# Designing a minibinder against halocyanin

The binder covers a patch of halocyanin built mostly from loops and short helical stretches, with a little strand alongside. This surface mixes charged and polar side chains with exposed backbone, a proline and a phenylalanine. The target comes from Halobacteria, and the 79-residue minibinder meets it with its second and third helices.

Target sequence: MKDISRRRFVLGTGATVAAATLAGCNGNGNGNGNGNGNGEPDTPEGRADQFLTDNDALMYDGDITDETGQDEVVVVTGAGNNGFAFDPAAIRVDVGTTVTWEWTGDGGAHNVVSEPESDFEFESDRVDEEGFTFEQTFDDEGVALYVCTPHRAQGMYGAVIVE

Starting binder: QKEESKKKLLKKMKKLDKLMKKLEKIFKKLKKKLKGKGKQFNRTKKYFEKLKKKPEPTEEDEEIYDEMYYFLQYLLKQN

All structures and binding effects here are computed, not measured. Each trial modifies the current lead, initially the starting binder, and is compared with it.

## Trial 1: L9M and E67G

Binder L9, in helix 1, has no steady target contact. E67, in helix 3, rests against the target's P150 and H151 and hydrogen-bonds to H151.

With L9M and E67G, the binder is predicted to bind more tightly, and both changes carry forward. M9 stays off the interface and G67 only grazes the target, while binder E63 gains contacts with the target's T149 and P150. Removing the glutamate may let helix 3 settle better, though neither change is tested alone.

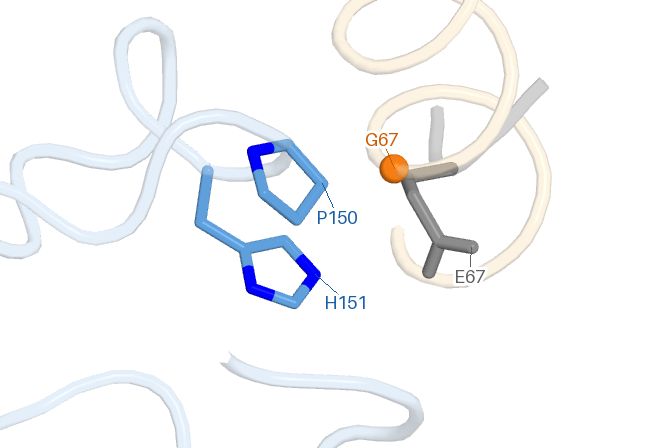
E67G beside target P150 and H151, with the old side chain gray, the new one orange and target residues blue. Throughout, dashed lines are the polar contacts of just the one model drawn; the text follows the consensus of the predictions, so the two can differ.

## Trial 2: K39Q, E63K and I64F

Binder K39, in helix 2, brushes the target's D56. In helix 3, E63 touches the target's R126 and P150 and hydrogen-bonds to T149, while I64 leans on target R152.

Predicted binding gets far worse, and no reliable complex emerges. Lysine near the target's arginines may be repelled, or phenylalanine may be too bulky.

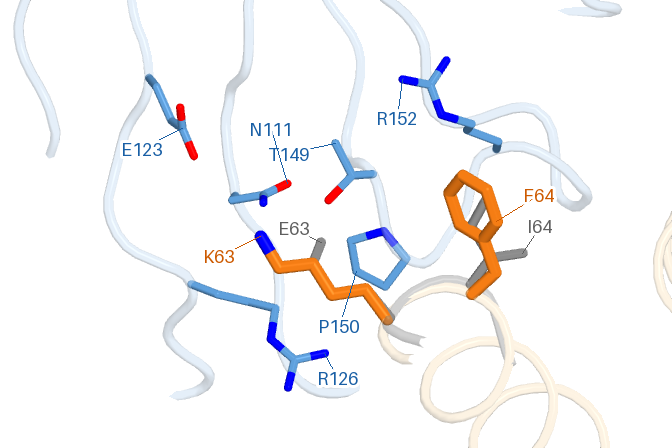
E63K and I64F near target R126, T149, P150 and R152.

## Trial 3: K39H and G67S

Binder K39 lies at the edge of target D56, and G67 skims target P150, H151 and Q154.

Relative to the current lead, the pair makes a poorer predicted binder. H39 hydrogen-bonds to D56 and S67 to the P150 backbone, but binder T44 and E63 lose hydrogen bonds to target A153 and T149. Even serine may crowd position 67, although H39 could share the blame.

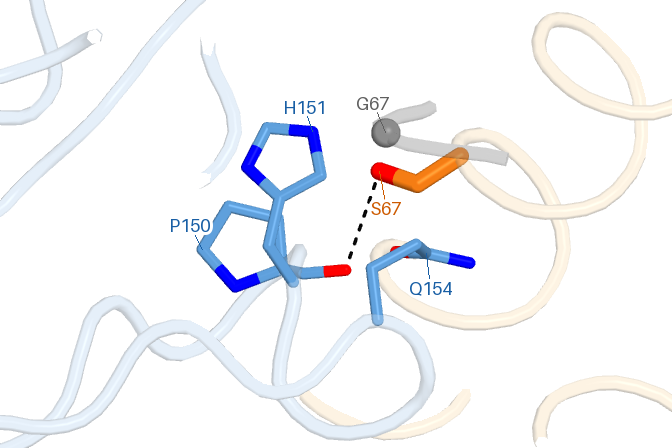
G67S beside target P150, H151 and Q154.

## Trial 4: E60T and D66W

In helix 3, binder E60 touches the target's T149 and forms a salt bridge with R152. D66 just reaches target R126.

With these changes, the modelled binder holds far less tightly. T60 hardly reaches R152, W66 finds no steady partner, and binder Y70 loses contact with target G107 and G108. The missing salt bridge is a plausible cause.

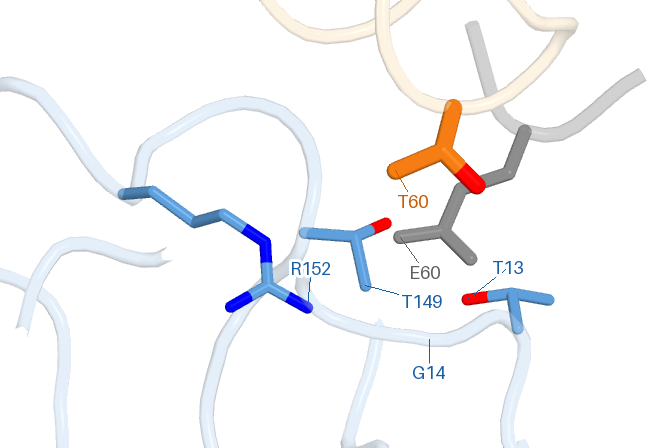
E60T with target T13, G14, T149 and R152.

## Trial 5: R43K

Binder R43, in helix 2, forms a salt bridge with the target's D56 and hydrogen-bonds to the backbone of N55, R152 and A153.

Predicted binding gets worse. K43 still touches D56, but the salt bridge and backbone bonds are gone. Charge alone seems insufficient: arginine's flat guanidinium group can donate hydrogen bonds in several directions at once.

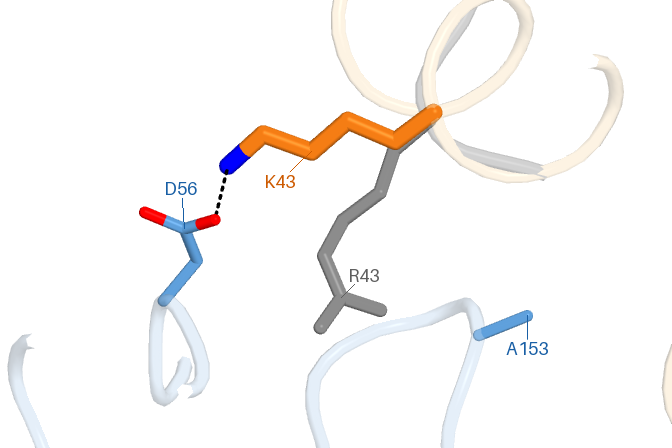
R43K near target D56 and A153, with the old binder laid onto the new pose.

## Trial 6: I64A and F71L

Binder I64 contacts the target's R152, and F71, further along helix 3, sits against target F84 and Q154.

The result is a far poorer predicted binder than the current lead. The pose shifts, A64 touches P150 instead, L71 loses F84, and binder Q40 lets go of target N82 and Q154. The smaller side chains probably leave the interface underfilled.

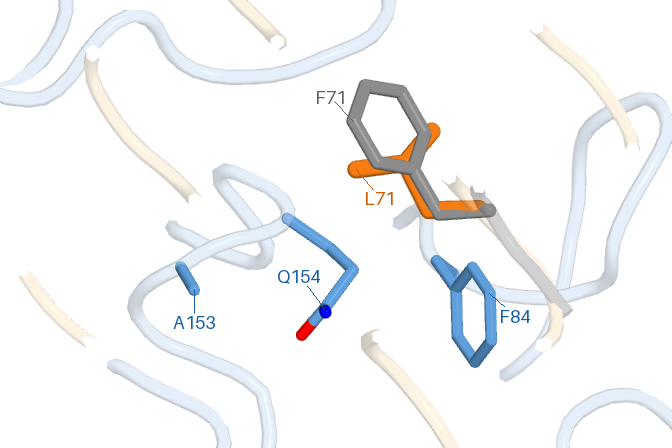
F71L near target F84, A153 and Q154, with the old binder laid onto the new pose.

## Trial 7: E63K and Y70M

Binder E63 contacts target R126, T149 and P150. Y70, in helix 3, covers target F84, G107 and G108, hydrogen-bonding to the G108 backbone.

With both replaced, the binder is expected to bind far less tightly, and its placement becomes uncertain. E63K recurs from trial 2, which suggests a positive charge near R126 is unwelcome, though it is never tested alone.

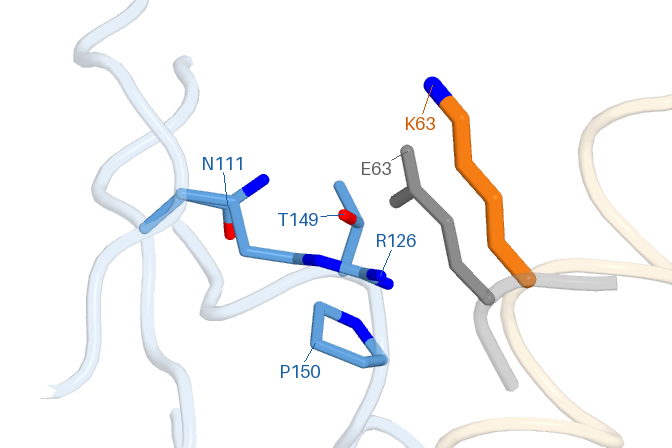
E63K near target N111, R126, T149 and P150.

## Trial 8: R43E

Binder R43 links the target's D56 side chain to the nearby backbone.

Computed binding gets far worse, with no dependable pose. Glutamate cannot donate arginine's hydrogen bonds and probably repels D56.

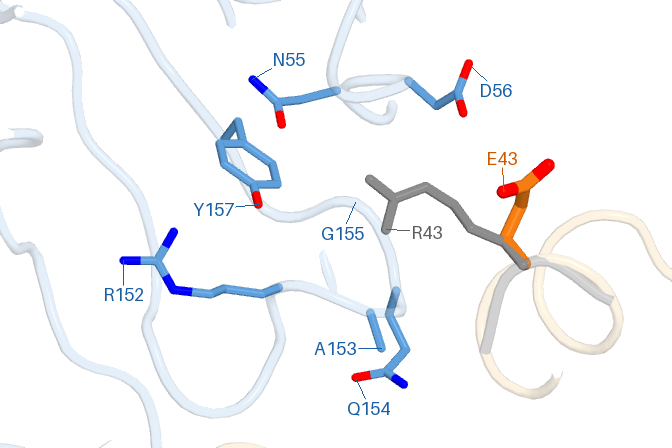
R43E near target N55, D56, R152 and A153, with the variant laid onto the earlier pose.

## Trial 9: P57F

Binder P57, in the loop before helix 3, has no steady target contact.

P57F gives a roughly equivalent predicted binder, so the current lead stays. The pose shifts, and F57 touches target R7 and makes backbone hydrogen bonds with R8 and V10. These contacts lie outside the main patch and bring no evident benefit.

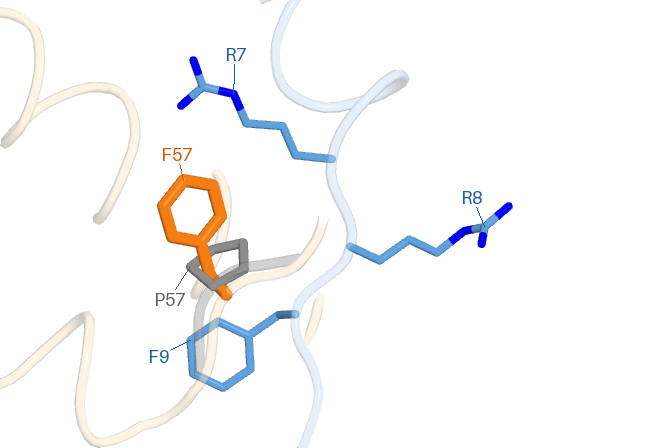
P57F near target R7, R8 and F9, with the old binder laid onto the new pose.

## Trial 10: R43Q

Binder R43 pairs with target D56 and bonds to the backbone of N55, R152 and A153.

With R43Q, the binder is predicted to bind less tightly. Q43 keeps only a touch on D56. Glutamine is neutral and shorter, and apparently cannot span the same partners.

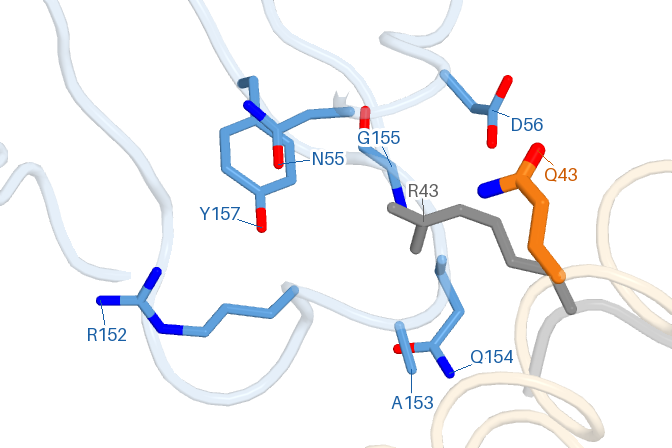
R43Q near target N55, D56, R152 and A153.

## Trial 11: K39E, R43E and F71L

Binder K39 and R43 face the target's D56, while F71 meets target F84 and Q154.

Predicted binding gets far worse, and the model cannot place the binder reliably. R43E did this alone, so the other changes cannot be judged here.

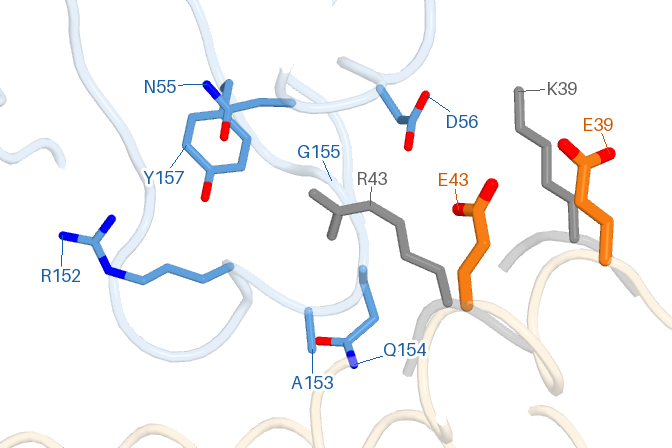
R43E and K39E near target N55, D56 and R152, with the variant laid onto the earlier pose.

## Trial 12: E63L, I64V and M68S

Along helix 3, binder E63 contacts target R126, T149 and P150, I64 contacts R152, and M68 contacts A153.

Together the changes make a better predicted binder, and all three enter the current lead. L63 lies against R126 and P150 without the T149 hydrogen bond, V64 retains R152, and S68 hydrogen-bonds to Q154. Binder G67 gains a backbone hydrogen bond to target H151, while Y70 loses its bond to G108. Leucine may suit the nonpolar proline ring, and less bulk may seat the helix closer, but the contributions cannot be separated.

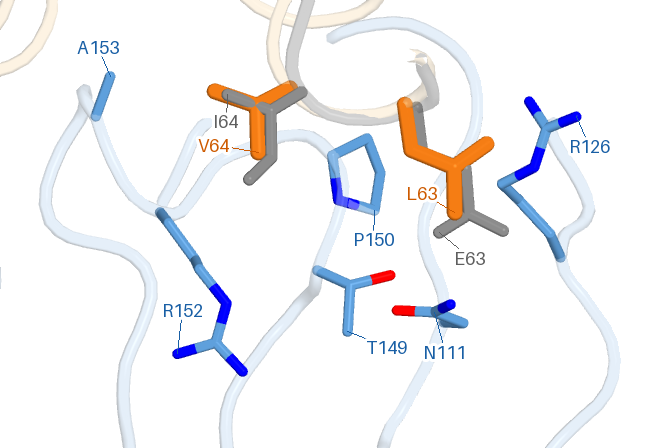
E63L and I64V near target R126, T149, P150 and R152.

## Trial 13: Y70D

Binder Y70 rests on the target's F84, G107 and G108.

With Y70D, the binder is predicted to bind about as tightly, and the change is not kept. D70 makes no steady contact, so the tyrosine's packing seems to contribute little in this design.

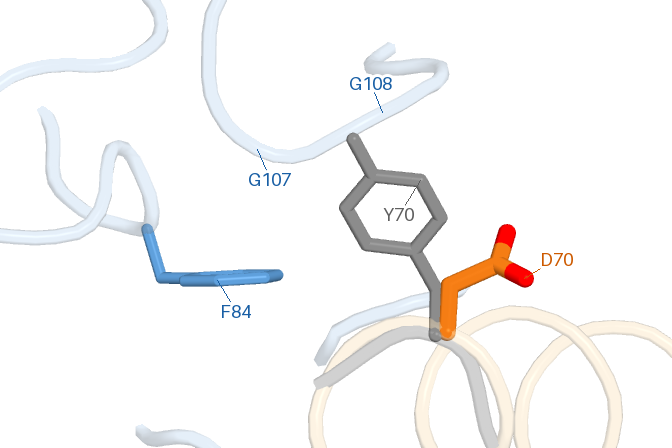
Y70D beside target F84, G107 and G108.

## Trial 14: R43L and Y47G

Binder R43 holds target D56 and the surrounding backbone. A turn along helix 2, Y47 lies over target R152 and A153.

Modelled binding gets far worse, leaving no trustworthy pose. Leucine cannot replace arginine's polar bonds, and glycine removes the ring and may loosen the helix. Y47's own share is unknown.

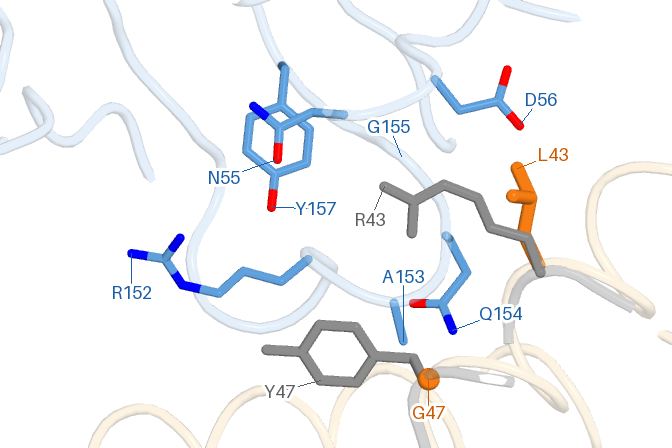
R43L and Y47G near target D56, R152 and A153, with the variant laid onto the earlier pose.

## Trial 15: P57F

This loop change now meets the lead from trial 12, where binder P57 still has no steady partner.

The variant is about equivalent in predicted binding and is not kept. F57 makes no lasting contact, and binder Q40, E60 and L63 lose some packing. The contacts from trial 9 do not recur, suggesting they were incidental.

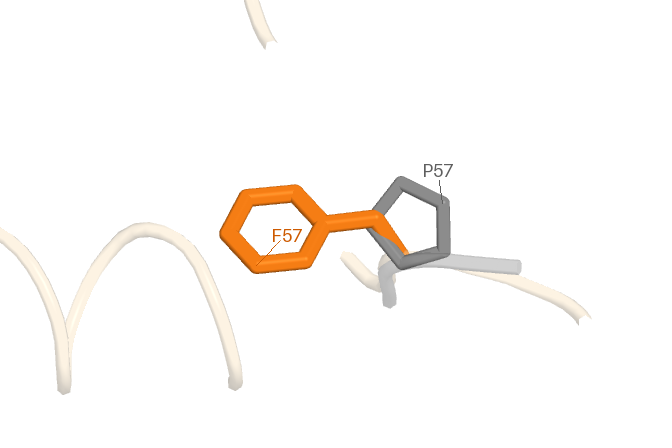
P57F, with no target residue close enough to draw.

## Trial 16: Y74I

Binder Y74, late in helix 3, touches the target's N82.

With Y74I, the binder is expected to bind more tightly, and this becomes the current lead. I74 reaches both N82 and F84, and binder Q78 replaces Q40 as N82's hydrogen-bond partner. The compact, branched side chain probably fits better against the phenylalanine.

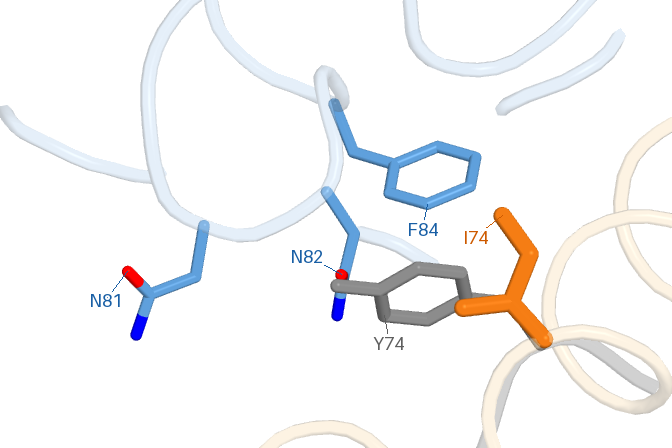
Y74I beside target N81, N82 and F84.

## Trial 17: K52V and P55E

Binder K52, in helix 2, and P55, in the following loop, have no steady target contacts.

Predicted binding stays about where it was, and the lead is unchanged. The pose shifts, but neither new residue engages the target, and the contacts do not explain the movement.

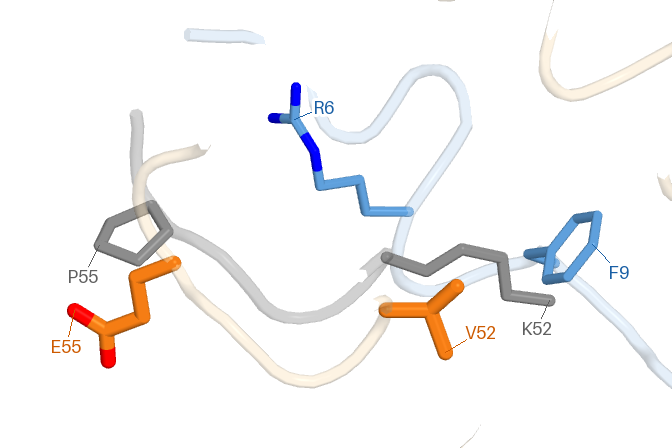
K52V and P55E with target R6 and F9, with the old binder laid onto the new pose.

## The resulting design

The best design comes from trial 16 and carries L9M, E63L, I64V, E67G, M68S and Y74I. It is predicted to bind far better than the starting binder, with a confidently modelled interface.

Final binder: QKEESKKKMLKKMKKLDKLMKKLEKIFKKLKKKLKGKGKQFNRTKKYFEKLKKKPEPTEEDELVYDGSYYFLQILLKQN

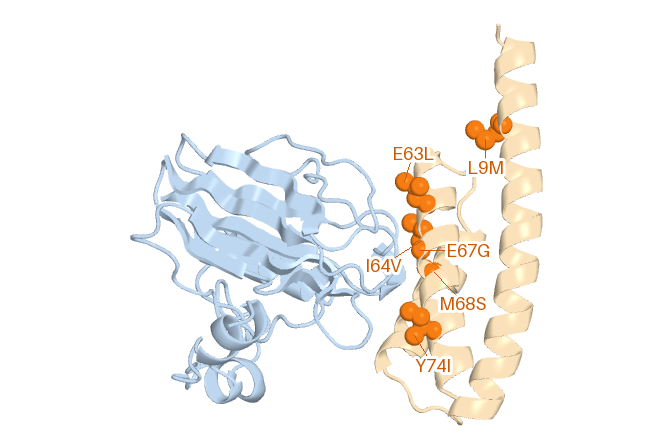
The final complex, with the target pale blue, the binder pale orange and side chains that differ from the start as orange spheres.

## What this target wants

The predictions most clearly favor arginine at binder position 43, bridging target D56 and the backbone of N55, R152 and A153. Lysine, glutamine and glutamate each do worse there. Beside it, binder Q40 and T44 supply hydrogen bonds around target A153 and Q154, and Y47 covers R152 and A153.

On helix 3, they favor glutamate at 60 to pair with target R152, moderate nonpolar side chains at 63 and 64, glycine at 67 against target H151, and a small polar residue at 68 for target Q154. These preferences rest on combined changes. Near target F84, they favor isoleucine over tyrosine at 74 and, less certainly, an aromatic ring at 71. Positions 52, 55, 57 and 70 appear tolerant of the changes tried.

The predictions argue against replacing R43 and, more tentatively, against lysine at 63, added bulk at 64 or 67, and shrinking 64 and 71 together.